# Reshaping a minibinder against a BolA family protein

The starting design was a 66-residue helical minibinder directed at a BolA family protein from an unclassified Polynucleobacter.

Target sequence: MDTSNSTSRNGRIDKYEVALKQALPIDSLKIEDESHLHAGHVGAQGGAGHYRIFIKTPAFNGLTRVQQHRLVYDALSAWMPDEIHALAIVIQ

Starting binder: PPFNFDKYDFYTAYEMIKKIIEKIAKKKGLSKKTIKKLDKYLEKAFDKQGEGIDYHEIFREILKLL

This is the structural model for those sequences.
Amino acid sequence: MDTSNSTSRNGRIDKYEVALKQALPIDSLKIEDESHLHAGHVGAQGGAGHYRIFIKTPAFNGLTRVQQHRLVYDALSAWMPDEIHALAIVIQ
Amino acid sequence: PPFNFDKYDFYTAYEMIKKIIEKIAKKKGLSKKTIKKLDKYLEKAFDKQGEGIDYHEIFREILKLL
Repeated sequence: MDTSNSTSRNGRIDKYEVALKQALPIDSLKIEDESHLHAGHVGAQGGAGHYRIFIKTPAFNGLTRVQQHRLVYDALSAWMPDEIHALAIVIQ
Repeated sequence: PPFNFDKYDFYTAYEMIKKIIEKIAKKKGLSKKTIKKLDKYLEKAFDKQGEGIDYHEIFREILKLL
């Protein structure tokens, strides 16, 4: 499924998914762009966005919520704050 | 316009409060051991919040310990 239209249609989301999968052993991962719900929707012309991340990983075992969030932030730090304005992390 | 802690996501709010508390504690001359205890308290407070985080309440509560 190299054309993965369901997972690669948003260039930003694709690279975030790649970075998370390279940094963490992922059991499940879904990233939603919620920028249109919180700030200018036309601002998708390179404006920083709001993303919701649904993530399950054994790397979270034994960690506090702060530590779990830190792992996600570290993996995506290259795009903060230029592309990522805020993350809502839903730990599963 | 800057919302205080409310405009920030969970981890950013945590880091901001942590930096503020450490700065105040250092100005008051609190020991490194006490500052570590405050840091652990803050991390646990962020760990125990269920549905939503009341960052201002956590901040007010930890200020009482200074």

All structures and outcomes described here are computational predictions, untested by experiment.

The binder's first helix laid Phe10 against target Arg65, Val66 and His69, and Tyr14 against Val66. Between them, Tyr11 rested on target His69, Arg70 and Tyr73 and hydrogen-bonded to Arg70. From the preceding loop, Asp9 hydrogen-bonded to target Tyr73 and the Leu87 backbone.

On the second helix, Glu43 lay against target Thr64, Val66 and Gln67, and Phe46 against Val66. Asp47 touched target Thr64 and hydrogen-bonded to the backbone of Arg65, a residue also bonded by the backbone of binder Gln49.

Each candidate was built from, and compared with, the best design so far, called the reference. Swaps always refer to binder residues.

## Asp9→Trp/Phe10→Gln/Phe46→Trp

These swaps were predicted to weaken binding sharply, and no reliable pose emerged. Tryptophan could not reproduce Asp9's carboxylate hydrogen bonds, glutamine replaced a nonpolar ring, and Trp46 may have crowded target Val66.

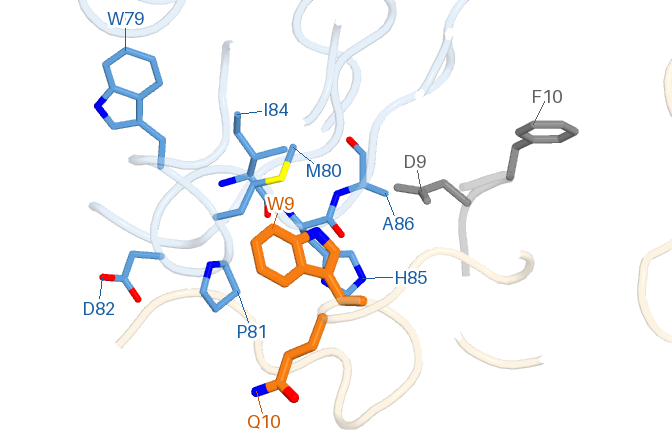
Phe10→Gln and Asp9→Trp, overlaid on the earlier pose near target Trp79, His85 and Ala86, with old side chains gray, new ones orange and target residues blue. Each close-up shows one of several predicted models, with close polar atoms joined by dashes; some don't hold up in repeat predictions, and the text doesn't count them.

## Tyr14→Trp/Gln49→Tyr/Ile53→Leu

A large destabilization of the complex was predicted, with the binder's placement uncertain. Bulkier rings may have fitted poorly where Tyr14 met target Val66 and Gln49 met Arg65. Ile53 had only grazed that arginine.

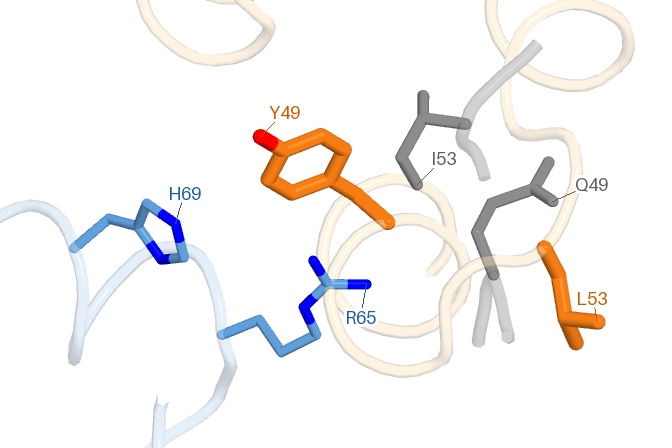
Gln49→Tyr and Ile53→Leu, overlaid on the earlier pose beside target Arg65 and His69.

## Thr12→Ile/Tyr14→Ile/Glu43→Gln

Predicted binding fell steeply, leaving no dependable pose. Isoleucine may have covered target Val66 less well than Tyr14 had, while Gln43 removed a charge nearby. Thr12 had scarcely reached target Tyr73.

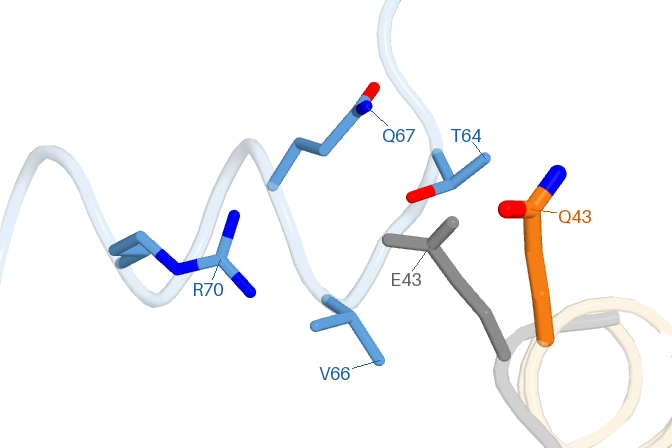
Glu43→Gln, overlaid on the earlier pose among target Thr64, Val66, Gln67 and Arg70.

## Tyr11→Phe/Tyr14→Asp/Glu43→Gly

This candidate was predicted to bind far more weakly and had no settled placement. Phe11 lacked the hydroxyl for hydrogen bonding to target Arg70. The other swaps probably stripped cover from Val66, a nonpolar surface ill suited to aspartate.

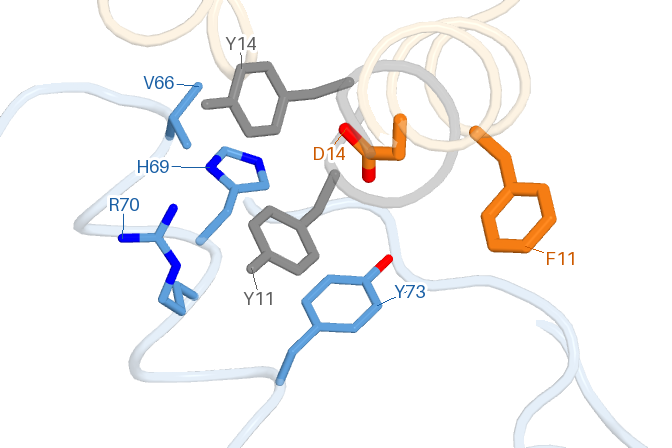
Tyr11→Phe and Tyr14→Asp, overlaid on the earlier pose near target Val66, His69, Arg70 and Tyr73.

## Tyr11→Phe/Glu15→Arg/Asp47→Tyr

The combination was predicted to destabilize the complex severely, with no trustworthy pose. Tyr11's hydroxyl was again missing, and a large ring replaced the small side chain bonded to the target's Arg65 backbone. Glu15 had made no lasting contact.

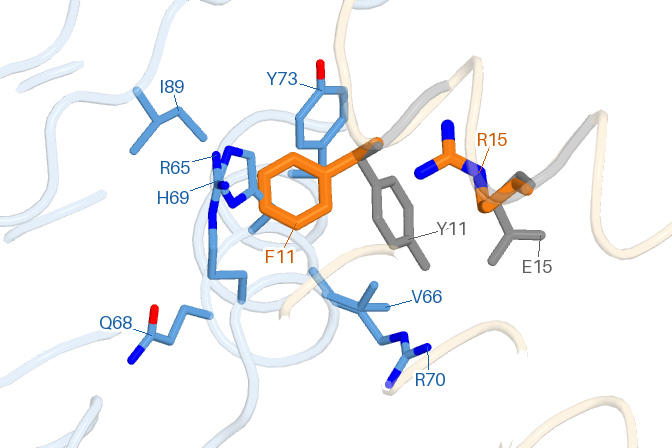
Tyr11→Phe and Glu15→Arg, overlaid on the earlier pose near target Val66, His69, Arg70 and Tyr73.

## Pro1→Gln/Asp9→Glu/Asp47→Asn

These swaps were predicted to strengthen binding, and the candidate became the reference. The longer Glu9 traded aspartate's hydrogen bonds for one to target His50 and lay against Leu87 and Ala88 on the strands. Asn47, whose amide both donates and accepts, hydrogen-bonded to target Thr64 and the backbones of Arg65 and Val66.

Together these gains plausibly outweighed the loss of Phe46's packing and Gln49's backbone bond, though neither swap was tested alone. Position 1 stayed clear of the target.

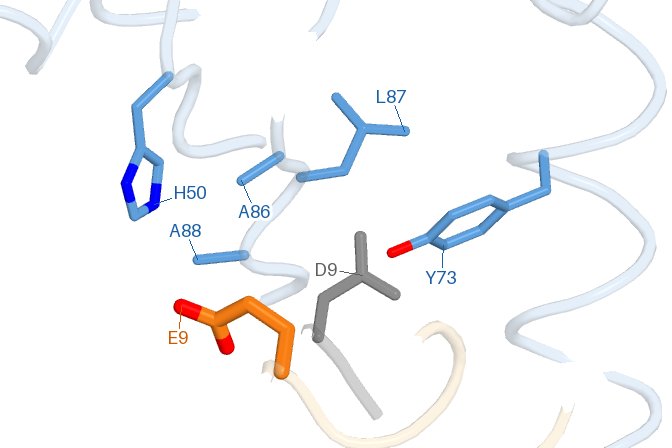
Asp9→Glu beside target His50, Tyr73, Ala86, Leu87 and Ala88.

## Glu9→Pro/Tyr11→Trp/Ile53→Val

Much weaker binding was predicted. Pro9 touched target Ala86 and Leu87 but could not bond to His50. Trp11 spread onto target Val66 but lost the bond to Arg70, and Val53 drew away from Arg65. Gln49's backbone bond returned, yet this and the wider packing apparently could not compensate.

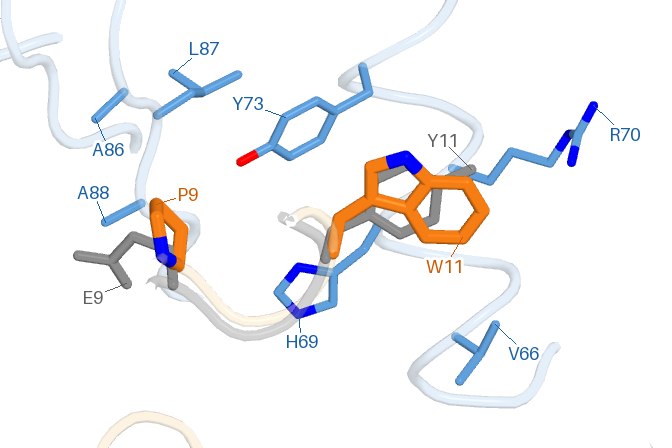
Tyr11→Trp and Glu9→Pro against target Val66, His69, Arg70, Tyr73, Ala86 and Leu87.

## Thr12→Phe/Glu43→Lys/Gly50→Ser

The complex was predicted to be far less stable, and its arrangement was uncertain. In this reference Glu43 formed a salt bridge with target Arg70, which lysine would probably repel. The other swaps added bulk at marginal contacts with target Tyr73 and Arg65.

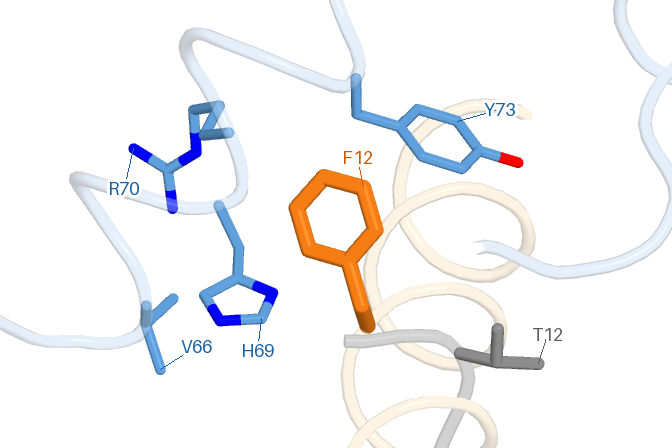
Thr12→Phe near target Val66, His69, Arg70 and Tyr73.

## Glu9→Asp/Glu43→Tyr/Ile53→Met

This set was predicted to weaken binding greatly. Asp9 returned to target Tyr73 and the Leu87 backbone, giving up His50. Tyr43 hydrogen-bonded to target Thr64 and Gln67 but sacrificed the Arg70 salt bridge. Met53 made no stable contact, while Gln49 regained its backbone bond. The new bonds seemed a poor exchange for the old.

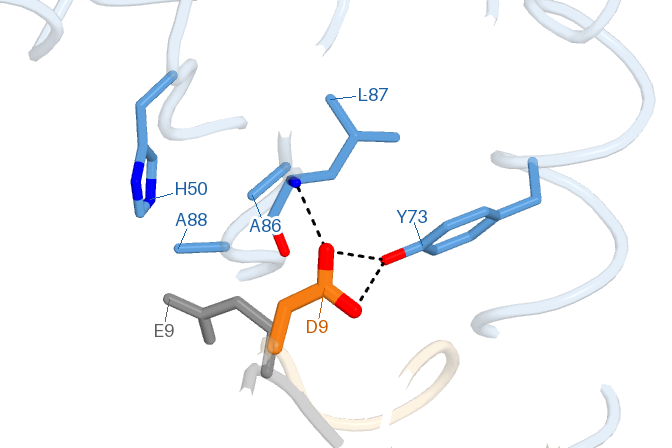
Glu9→Asp beside target His50, Tyr73, Ala86, Leu87 and Ala88.

## Phe10→Ile/Tyr11→Val

The pair was predicted to destabilize the complex heavily, and no credible pose remained. Both rings had lain along the target helix, sharing His69. Smaller, branched side chains probably could not span that surface, and valine could not hydrogen-bond to Arg70.

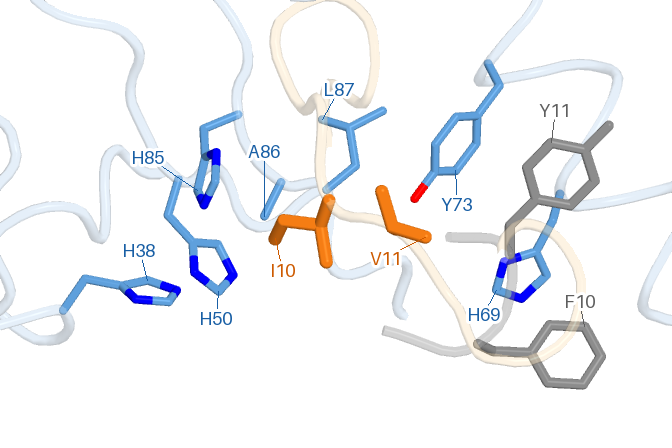
Tyr11→Val and Phe10→Ile, overlaid on the earlier pose near target His50, His69, Tyr73 and Leu87.

## Phe10→Met/Tyr11→Gly/Asn47→Asp

A steep loss of binding was predicted, without a reliable placement. Flexible methionine and glycine replaced the rings on the target helix, while Asp47 lacked the amide's donor group for the site at target Thr64.

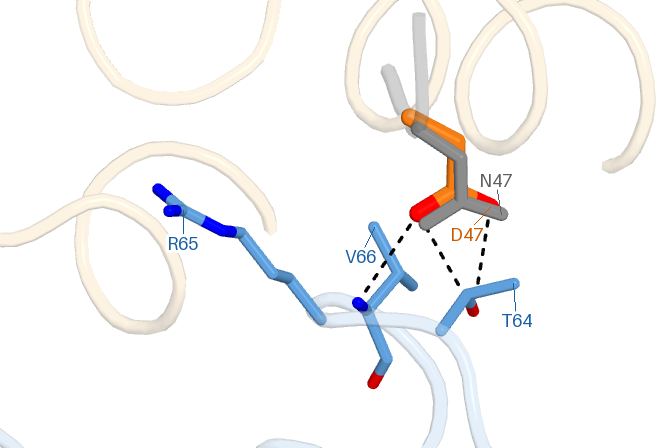
Asn47→Asp beside target Thr64, Arg65 and Val66.

## Phe10→Pro/Glu43→Met/Asn47→Lys

These swaps were predicted to leave a much less stable complex with no well-defined pose. Proline removed the ring against target His69, and methionine could not form a salt bridge with Arg70. Lysine was probably too long to reproduce Asn47's backbone bonds.

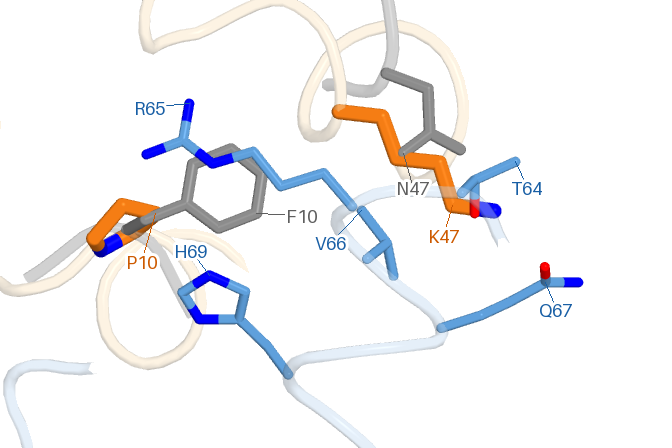
Asn47→Lys and Phe10→Pro, overlaid on the earlier pose near target Thr64, Arg65, Val66 and His69.

## Lys48→Glu/His56→Asn

This pair was predicted to stabilize the complex and was carried into the new reference. Neither position held a steady contact before or after, so the contacts did not explain the gain. A more negative binder may have suited the target's arginine-bearing helix.

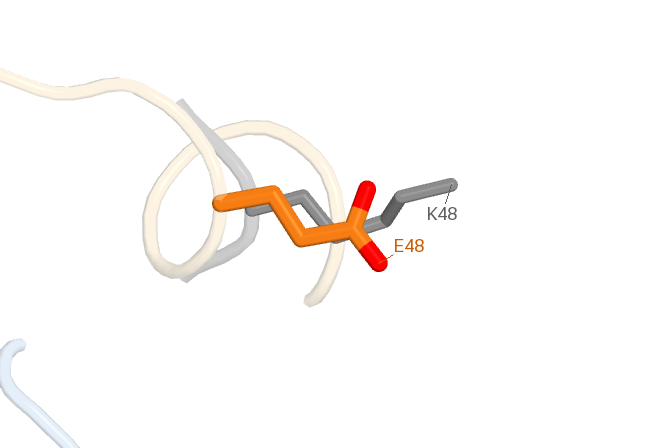
Lys48→Glu, with no target residue close enough to be drawn.

## Glu9→Leu/Glu43→Lys/Asn47→Asp

Predicted binding dropped sharply, and the pose became unreliable. Leucine could not hydrogen-bond to target His50, and Asp47 gave up the amide. Glu43 by now only rested on target Val66, but lysine would still have brought positive charge near Arg70.

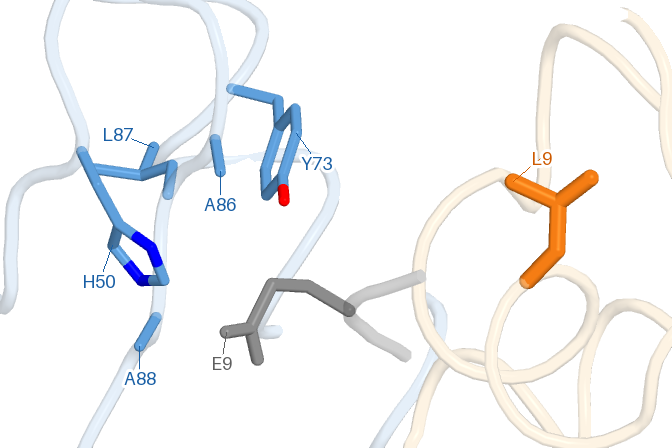
Glu9→Leu, overlaid on the earlier pose near target His50, Tyr73, Leu87 and Ala88.

## Thr12→Ala/Asp39→Glu/Gln49→Gly

Stronger binding was predicted, making this candidate the reference. Ala12 brushed target Tyr73 as threonine had, position 39 stayed off the interface, and Gly49 lost a faint contact with target Arg65. No new contact explained the gain. Alanine and glutamate may have favored the binder's helices, and glycine may have eased the turn ending the second.

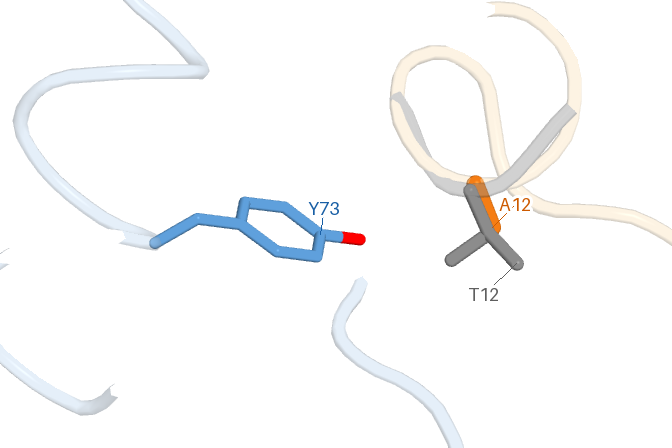
Thr12→Ala beside target Tyr73.

## Glu9→Asp/Glu43→Arg/Phe46→Ala

The swaps were predicted to weaken binding drastically, leaving the placement in doubt. Asp9 was probably too short to reach target His50, and Arg43 risked repelling Arg70. Phe46 had only skimmed target Val66, but its ring may have supported the binder's fold.

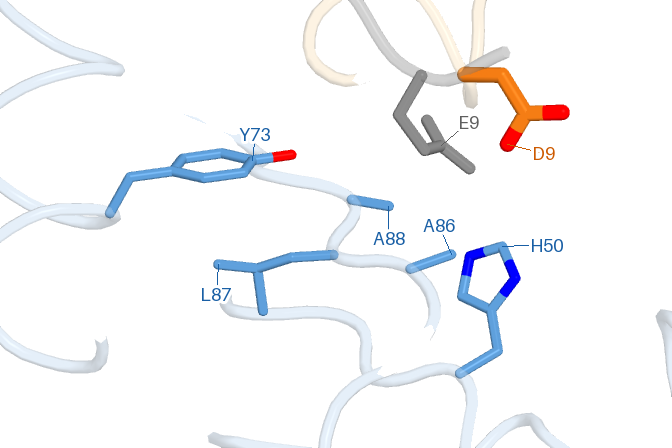
Glu9→Asp, overlaid on the earlier pose near target His50, Tyr73, Leu87 and Ala88.

## Glu9→Ala/Tyr14→Ser/Asn47→Asp

This candidate's complex was predicted to be far less stable, with no convincing pose. Alanine could not bond to target His50, serine offered little cover for Val66, and aspartate may have disturbed the hydrogen bonds around Thr64.

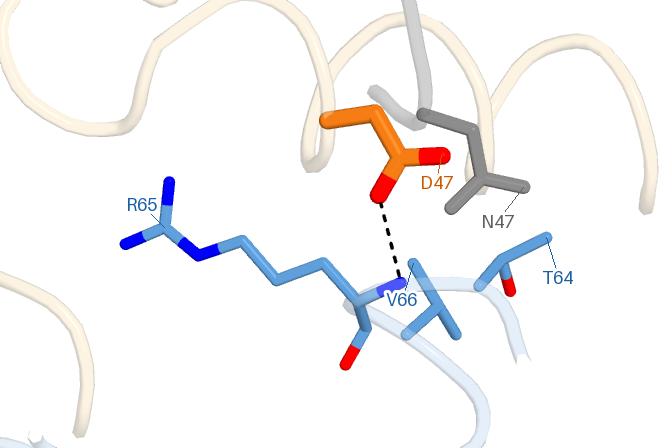
Asn47→Asp next to target Thr64, Arg65 and Val66.

## Glu9→Asp/Tyr11→Glu/Ala12→Ile

Binding was predicted to weaken greatly, and no dependable pose was found. Glu11 might have paired with target Arg70 but could not replace a ring stretching from Val66 to Tyr73. Asp9 shortened the reach toward target His50, and Ile12 added bulk near Tyr73.

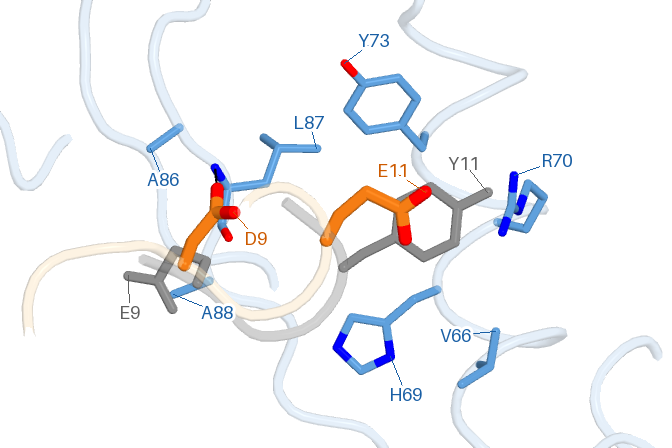
Tyr11→Glu and Glu9→Asp near target Val66, His69, Arg70, Tyr73 and Leu87.

## The final design

The best design combined Pro1→Gln/Asp9→Glu/Asp47→Asn, Lys48→Glu/His56→Asn and Thr12→Ala/Asp39→Glu/Gln49→Gly. It was predicted to bind far more strongly than the starting design, with a confidently modelled interface.

Final binder: QPFNFDKYEFYAAYEMIKKIIEKIAKKKGLSKKTIKKLEKYLEKAFNEGGEGIDYNEIFREILKLL

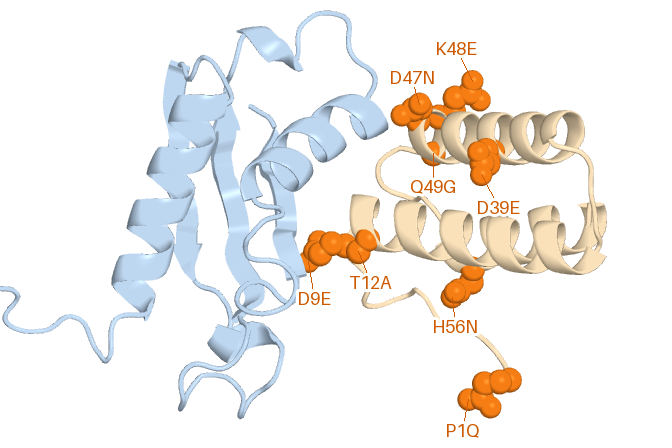
The final complex, with the target pale blue, the binder pale orange and side chains differing from the start as orange spheres.

## What this target wants from a binder

The predictions favored aromatic cover along the target helix: binder Phe10 over Arg65, Val66 and His69, Tyr11 along Val66, His69, Arg70 and Tyr73 with a hydrogen bond to Arg70, and Tyr14 on Val66. Polar anchors flanked these rings. Binder Glu9 was long enough to reach target His50 while lying on Leu87 and Ala88, and the compact amide of Asn47 bonded to target Thr64 and the adjacent backbone. Binder Glu43 added cover for Val66 and a negative charge near Arg70.

The predictions disfavored candidates that replaced any of those rings, even with other aromatics, shortened Glu9 or made it nonpolar, put positive charge at position 43, or placed bulky side chains at 12 or 47. Because swaps always came in groups, these preferences remain inferences about individual positions.